Side-chain choices for a nanobody against a Streptomyces LppP/LprE family lipoprotein

The chemical problem on this Streptomyces LppP/LprE family lipoprotein is a mixed surface. Hydrophobic side chains on strands lie beside loops full of acids, amides and exposed backbone, so a binder has to cover the greasy parts while compensating any polar group it takes away from water.

Target sequence: MDRAVLRIKRLGYTADTKASTLKNLRGPLRAIHAHCTGSVDGKCVSVFFFYGNEYAGYDVTAAAQSTIKSQDGKTVTLSYPVYLPTDPQCCHSGGEREYQARWEDGKVIFSPPLPENPNYPDE

Starting nanobody (VHH) sequence: EVQLVESGGGLVQPGRSLTLSCAASGFTISRKFMGWYRQAPGKQRELVAAINYGRTFYADSVKGRFTISRDNAKNSIYLQMNSLRPEDTALYYCARMRPVGTEEENVWGQGTQVTVSS

Predicted complex (target, then binder):
Amino acid sequence: MDRAVLRIKRLGYTADTKASTLKNLRGPLRAIHAHCTGSVDGKCVSVFFFYGNEYAGYDVTAAAQSTIKSQDGKTVTLSYPVYLPTDPQCCHSGGEREYQARWEDGKVIFSPPLPENPNYPDE
Amino acid sequence: EVQLVESGGGLVQPGRSLTLSCAASGFTISRKFMGWYRQAPGKQRELVAAINYGRTFYADSVKGRFTISRDNAKNSIYLQMNSLRPEDTALYYCARMRPVGTEEENVWGQGTQVTVSS
């Protein structure tokens, strides 16, 4: 996990996950929530995936918001607040949508498929 | 055919400004994750700025100096670069970023060269 945190730092992000949680992550599929380095408002985040020791990509670069709800080494459950076009940045009113990520055919696959913009999925 | 075409690069003195443009064709940019990357000689390509709907991200090295923007009517994104420094010298690439992917899966432009030197 230390190598994963360094990789995330090289990508311009700072991992948000507590050290105790990182130590307890079991693989092979792992996800790490991170904020854009230097962001203080919580409005610039991404989730980075790793399979074994290999970087496996991100969910959304510079997303408005996301939460890792759970992960068990096989499936990662992600939740995205849904903003309506009239919502202020602080305060979504479209509820939450959940997606599950799994490792399939050599890559991360979402079910249901992740929209182009999961914080504004109906736009 | 999906294409991104960058323009606006050039040779400028330190402290000057440039505006880069990226025109998209074959898709509509309005709700896509779009970004600017740069690659200096002998270095890895790095994300400089990104725009996702109405939200923006900037690398620490360019915060306060660079601004990304989008014009949906022209199907284009821009990078306003102020207070340029020699270390900003690089080939600048426009990209359409995919959800769930790596940089290899981006749609890339051909790049526009920015050179900052006295």
């Amino acid at each position: 996990m230390d190598r994963a945190v360094l990789r995330i730092k090289r990508l311009g992000y700072t991992a948000d996950t507590k050290a105790s949680t990182l130590k307890n992550l079991r693989g092979p599929l792992r996800a790490i929530h991170a904020h854009c380095t230097g962001s203080v408002d919580g409005k610039c985040v991404s989730v980075f995936f790793f399979y074994g020791n290999e970087y496996a990509g991100y969910d959304v670069t510079a997303a408005a918001q996301s939460t890792i709800k759970s992960q068990d080494g096989k499936t990662v459950t992600l939740s995205y607040p849904v903003y309506l076009p009239t919502d202020p940045q602080c305060c979504h009113s479209g509820g939450e949508r959940e997606y599950q990520a799994r490792w399939e055919d050599g890559k991360v696959i979402f079910s249901p498929p992740l929209p182009e913009n999961p914080n504004y999925p109906d736009e | 055919e999906v294409q991104l075409v960058e323009s606006g690069g050039g040779l400028v003195q330190p402290g000057r400004s440039l505006t880069l443009s990226c025109a998209a064709s074959g898709f509509t940019i309005s709700r896509k994750f779009m970004g600017w990357y740069r690659q200096a000689p002998g270095k890895q390509r790095e994300l400089v700025a990104a725009i996702n709907y109405g939200r923006t991200f900037y690398a620490d090295s360019v915060k306060g100096r660079f601004t990304i923007s989008r014009d949906n009517a022209k199907n284009s994104i821009y990078l306003q670069m102020n207070s340029l420094r020699p270390e900003d010298t690089a080939l600048y690439y426009c990209a359409r970023m995919r959800p769930v992917g790596t940089e290899e899966e981006n749609v890339w432009g051909q790049g526009t060269q920015v050179t900052v030197s006295s």

Numbering runs sequentially along each chain, with no antibody scheme. Nothing here is measured: structures and binding effects alike are computational predictions. Each step edits the working design, the highest-ranked sequence so far.

1. G101L changes a CDR3 glycine whose backbone hydrogen bonds to that of target Tyr58. Once it is made, the predicted interaction is about as strong as before, so Gly101 stays. The leucine reaches target Phe49, Gly57, Tyr58, Val108 and Phe110, but the glycine's hydrogen bond disappears, as do those from binder Val100 to target Tyr58 and Asp59. Added hydrophobic contact probably just offsets the lost backbone pairing.

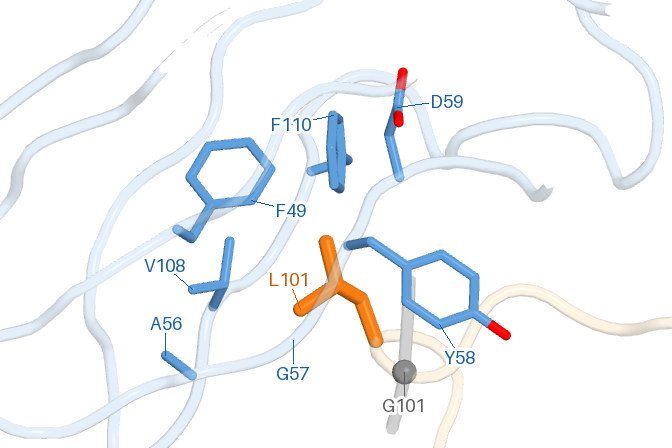
G101L near target Phe49, Tyr58, Val108 and Phe110, with the old residue gray, the new one orange and target residues blue. Dashes in these pictures mark polar contacts in a single prediction; the text goes by what most predictions agree on, which may be fewer bonds.

2. Y53D/R55V alters CDR2, where Tyr53 rests against target Tyr120 and Arg55 against target Ala64 and Gln89. The predicted binding verdict: worsened, and the pair is dropped. Neither new residue can be placed reliably. Shortening both side chains plausibly costs contact, though their effects cannot be separated.

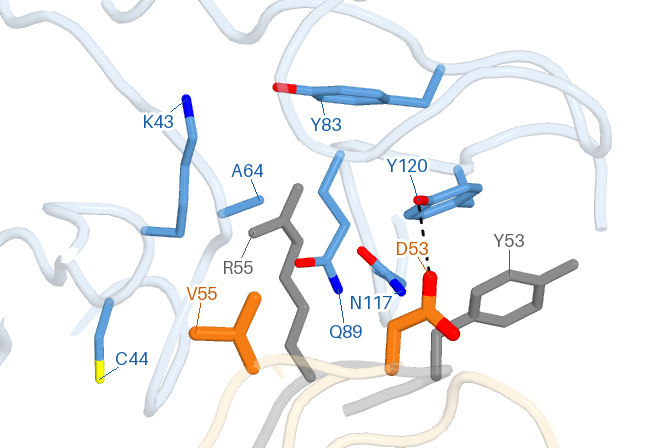
Y53D/R55V with target Ala64, Gln89 and Tyr120.

3. R55E changes only the arginine beside target Ala64 and Gln89, reversing its charge. Modeling suggests that this loosens binding, so Arg55 stays. No dependable pose emerges, but a carboxylate may be a poor match for a site that already carries several acids.

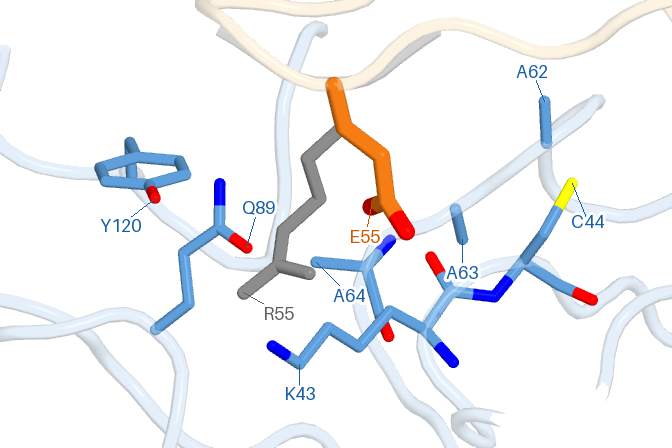
R55E laid onto the earlier pose, near target Lys43, Ala64 and Gln89.

4. R31H/N52R replaces CDR1 Arg31, which touches target Glu123, and CDR2 Asn52, which hydrogen bonds to target Asn117. Following these edits, the complex is predicted to be less stable, and neither is kept. The geometry is uncertain. Histidine may complement the acid less well, or arginine may be too long for the asparagine's place.

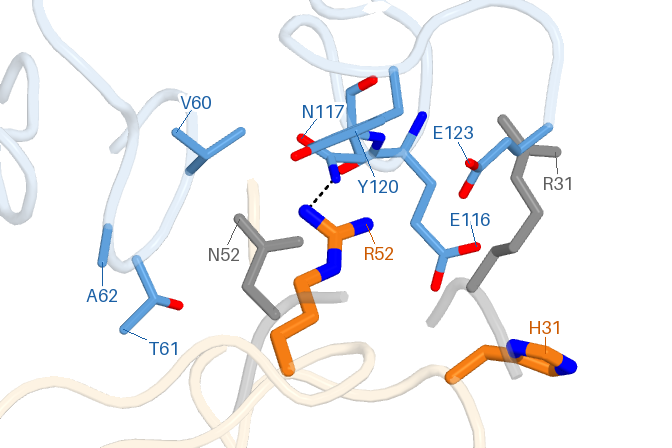
R31H/N52R with target Thr61, Asn117 and Glu123.

5. G101R returns to the glycine paired with the backbone of target Tyr58. Here's what it does to this binder: it lowers predicted affinity, so Gly101 remains. There is no trustworthy pose. Since leucine is tolerated, the likelier problem is bringing a charge toward hydrophobic target side chains, rather than simply losing glycine.

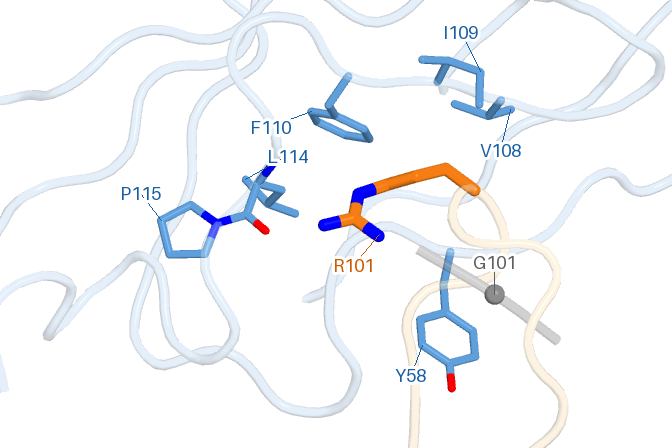
G101R laid onto the earlier pose, near target Tyr58, Val108, Phe110 and Leu114.

6. E103Y puts an aromatic ring at a CDR3 position that only grazes target Leu11. Once it is made, the computed interaction is undermined, and Glu103 stays. The variant's placement is unresolved, and the glutamate's slight contact does not explain the loss.

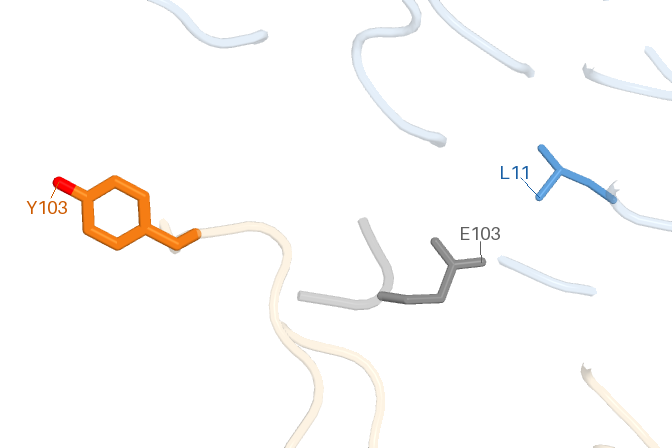
E103Y laid onto the earlier pose, beside target Leu11.

7. N52K/P99N replaces the asparagine bonded to target Asn117 and the CDR3 proline lying against target Glu116. The computed verdict is weaker binding, so both are discarded. Without a reliable structure, a lost hydrogen bond and a floppier CDR3 are both possible causes.

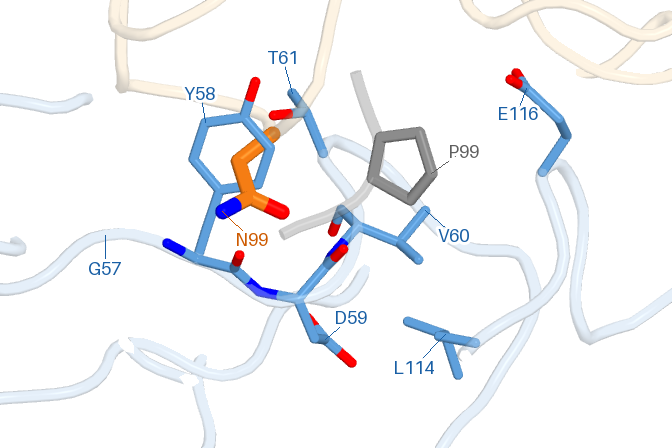
P99N laid onto the earlier pose, near target Asp59, Leu114 and Glu116.

8. F33Y/E103N adds a hydroxyl to CDR1 Phe33, which contacts target Val60 and Asn117, and neutralizes the glutamate near target Leu11. Modeling suggests looser binding, and the working design stands. New contacts cannot be assigned. The larger ring may crowd the target loops, but position 103 could equally be responsible.

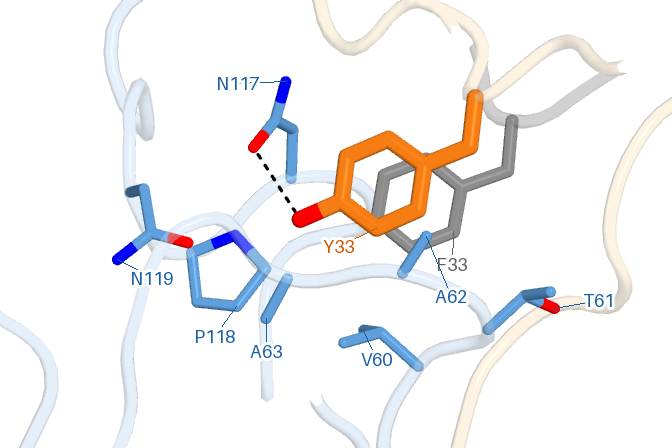
F33Y with target Val60, Thr61 and Asn117.

9. R31K/N52Y keeps a positive charge beside target Glu123 and swaps the amide bonded to target Asn117 for a ring. The resulting complex is expected to be less stable, so the pair is set aside. Its pose is unsettled. Bulk at 52 is a reasonable suspect, although the lysine is not tested alone.

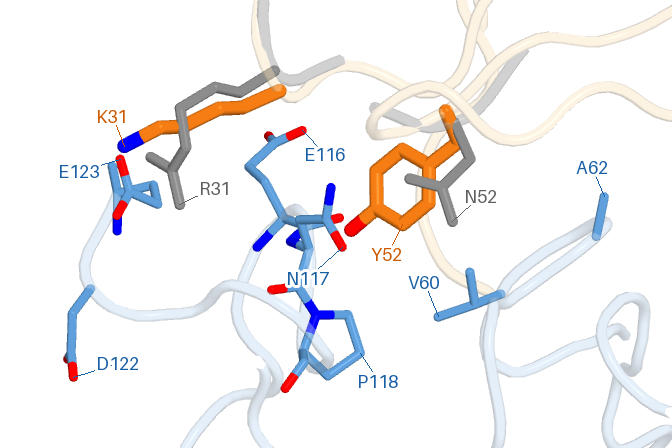
R31K/N52Y laid onto the earlier pose, near target Asn117 and Glu123.

10. N52L/Y53N changes the CDR2 neighbors that meet target Asn117 and Tyr120, respectively. The effect is lower predicted affinity, and neither carries forward. No clear binding mode is found. Leucine cannot hydrogen bond through its side chain and asparagine lacks an aromatic face, so either edit could hurt.

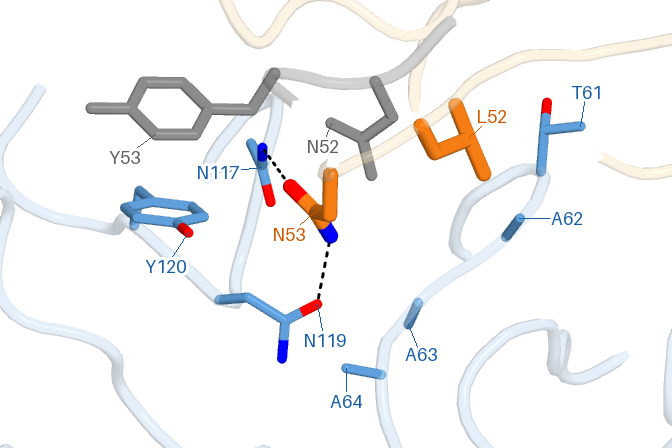
N52L/Y53N with target Ala62, Asn117 and Tyr120.

11. T56W/E103L makes two peripheral positions hydrophobic: CDR2 Thr56 has no persistent target contact, and Glu103 just brushes target Leu11. Once both are made, the predicted interaction weakens, and they are dropped. The pose is indeterminate, and the earlier contacts offer no explanation.

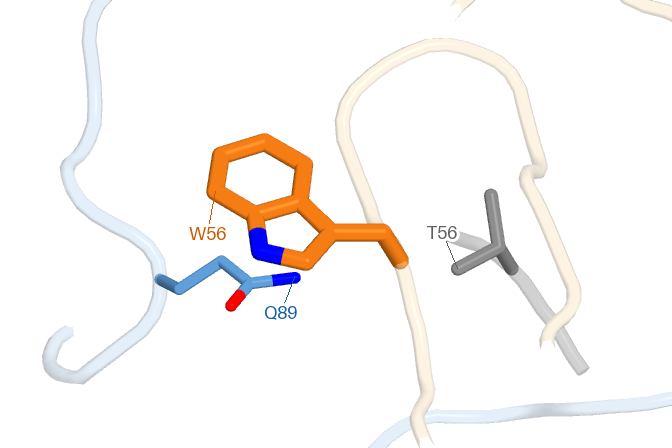
T56W with target Gln89.

12. F33N trades the CDR1 ring against target Val60 and Asn117 for a small amide. The predicted binding verdict: improved, and this becomes the working design. Asn33 hydrogen bonds through its backbone to target Glu116 and through its side chain to that residue's backbone, while binder Asn52 loses its bond to target Asn117. This lone edit suggests that a compact polar group suits these loops better than a ring.

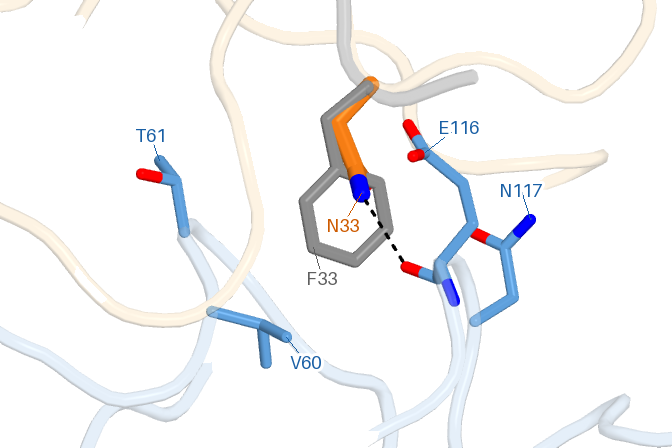
F33N with target Val60, Thr61, Glu116 and Asn117.

13. V100Y/T102M enlarges two CDR3 residues. Val100 pairs with the backbone of target Asp59 and nestles against target Val108, Phe110 and Leu114, while Thr102 touches target Tyr55. The modeled complex suggests essentially unchanged binding, so neither edit is adopted. The pose shifts, with Tyr100 lying along target Ala56, Gly57 and Tyr58 and Met102 finding no lasting partner. Binder Gly101 loses its backbone bond, while binder Phe57 gains contact with target Thr61. Gains and losses appear to cancel.

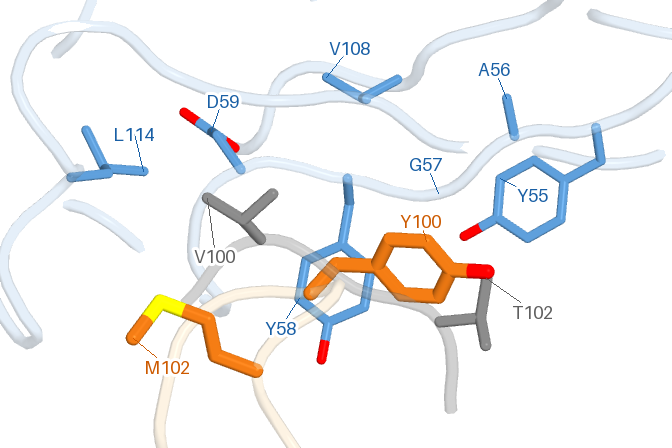
V100Y/T102M with target Tyr55, Gly57, Tyr58 and Val108.

14. F57N/M97S puts smaller polar residues in place of CDR2 Phe57, against target Cys36 and Cys44, and CDR3 Met97, against target Thr61. Following these edits, the complex is predicted to be more stable, and both join the working design. In a shifted pose, Asn57 hydrogen bonds to the backbone of target Gly12 and contacts target Tyr13 and Cys36, whereas Ser97 hardly reaches the target. Binder Tyr37 and Asn52 gain hydrogen bonds to target Tyr58 and Asn117, and binder Asp60 forms a salt bridge with target Lys9. These gains seem to outweigh some lost CDR3 backbone bonding, but neither edit can take sole credit.

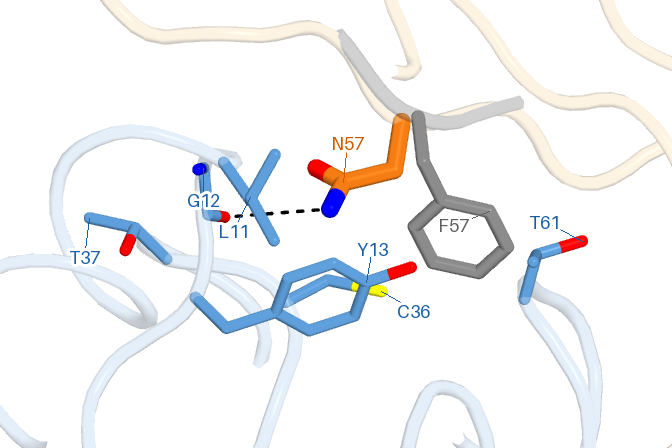
F57N with the old binder laid onto the new pose, near target Gly12, Tyr13 and Cys36.

15. Y53V/S97K replaces Tyr53, now touching target Asn117 and Tyr120 and hydrogen bonding to target Glu123, and Ser97, which skims target Tyr58 and Glu116. Here's what that does: it sharply lowers predicted affinity, and both are rejected. Val53 keeps only a glancing contact with target Asn117, Lys97 meets target Tyr58, and binder Arg98 loses its packing against target Glu116. Losing the tyrosine's ring and hydroxyl is a plausible cause, though a lysine between binder Arg96 and Arg98 may contribute.

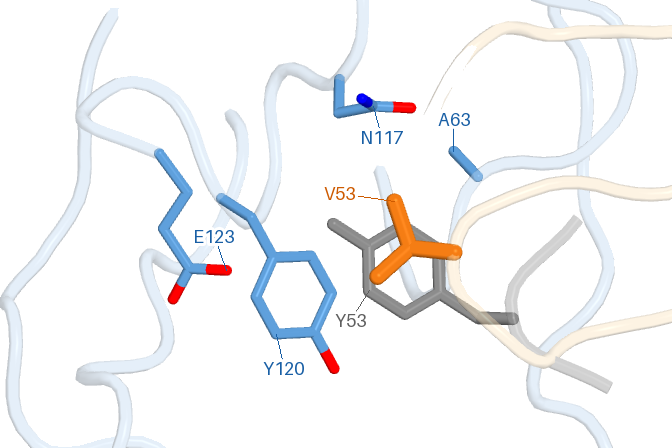
Y53V with target Ala63, Asn117, Tyr120 and Glu123.

16. P99V removes the proline now seated against target Asp59, Leu114 and Glu116. Once it is made, the modeled interaction is weaker, so Pro99 stays. Valine keeps the latter two contacts, but the pose shifts. Despite new hydrogen bonds elsewhere, the salt bridge to target Lys9 goes, and binder Val100 leaves target Phe49 and Gly57. Proline's rigid ring probably holds CDR3 in a useful shape.

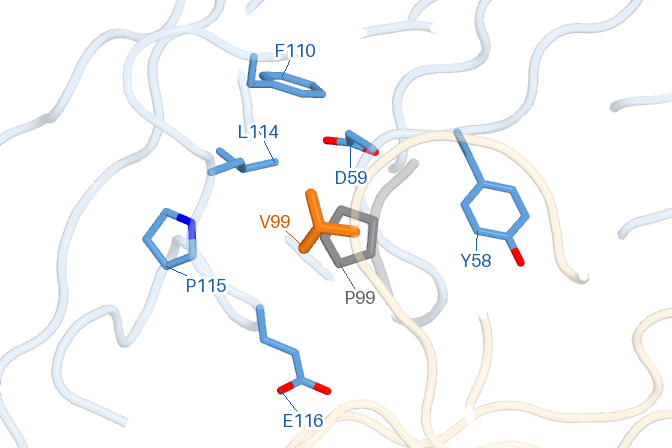
P99V with target Asp59, Leu114 and Glu116.

17. N33Y/N106V changes Asn33, now hydrogen bonded to target Thr61, and CDR3 Asn106, which has no consistent target partner. The predicted verdict is far weaker binding, and the working design is retained. The variant cannot be positioned with confidence. A poorly fitting ring at 33 would agree with steps 8 and 12, but an effect of Val106 on the loop cannot be excluded.

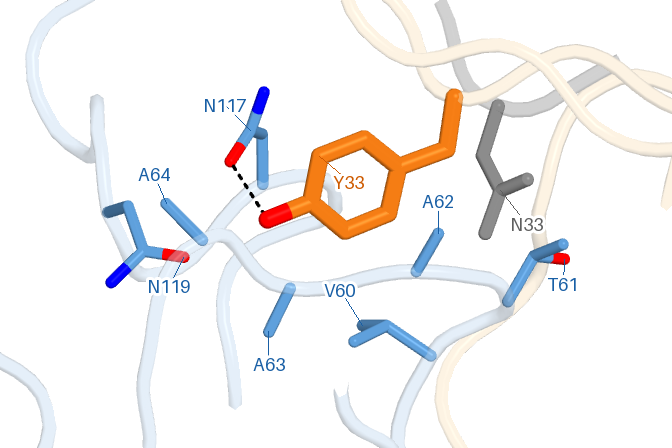
N33Y with target Val60, Thr61 and Asn117.

18. S97L/R98L replaces Ser97, in faint contact with target Tyr58 and Glu116, and Arg98, which lies against that glutamate and forms a salt bridge with it. The modeled complex suggests tighter binding, and both edits are kept. Leu97 meets target Thr61, Leu98 lies along target Glu116, and binder Asn52 and Arg55 gain hydrogen bonds to the backbone of target Thr61 and Ala62. Binder Arg31 loses a backbone bond to target Asn117. Binder Arg96 pairs with target Glu116, which may make the charge at 98 dispensable, though the leucines are only tested together.

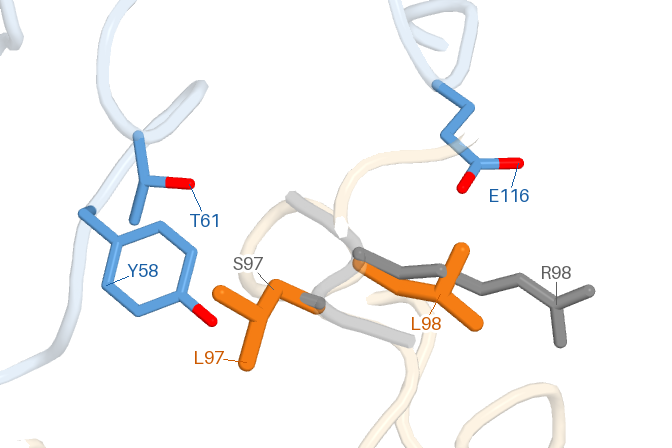
S97L/R98L with target Tyr58, Thr61 and Glu116.

The best design overall comes from step 18 and carries F33N/F57N/M97L/R98L relative to the start. It is predicted to bind far better than the starting nanobody, with a confidently modeled interface.

Final sequence: EVQLVESGGGLVQPGRSLTLSCAASGFTISRKNMGWYRQAPGKQRELVAAINYGRTNYADSVKGRFTISRDNAKNSIYLQMNSLRPEDTALYYCARLLPVGTEEENVWGQGTQVTVSS

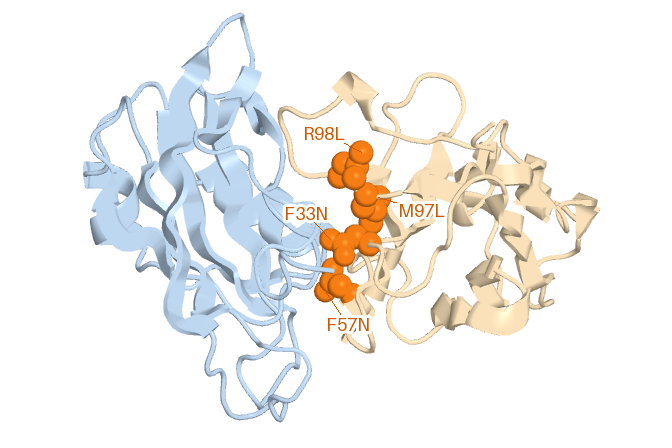
The whole final complex, with the target pale blue, the binder pale orange and side chains that differ from the start as orange spheres.

So what does this target want? In CDR3, the predictions favor a positive anchor followed by a hydrophobic stretch. Binder Arg96 pairs with target Glu116, Leu97 and Leu98 cover target Thr61 and Glu116, and Pro99 appears to set the loop's shape. Binder Val100 fits against target Phe49 and Val108 while pairing with the backbone of target Tyr58. Extra bulk at 100 or 101 brings no predicted gain in the variants tried.

Facing the target's loops, the predictions favor small amides at binder positions 33, 52 and 57. Only Asn33 is supported by an isolated edit, although it is not among the final model's main contacts. Binder Tyr53 offers a ring to target Tyr120 and a hydrogen bond to target Glu123, which also pairs with binder Arg31. Binder Arg55 stretches along target Ala62 to Ala64, and framework Asp60 and Lys63 extend the interface to target Lys9 and Thr37.

Single edits argue against glutamate at binder position 55, valine at 99, arginine at 101 and tyrosine at 103. With less certainty, because the edits come in pairs, the predictions also disfavor tyrosine at 33, larger side chains at 52 and giving up the aromatic ring at 53.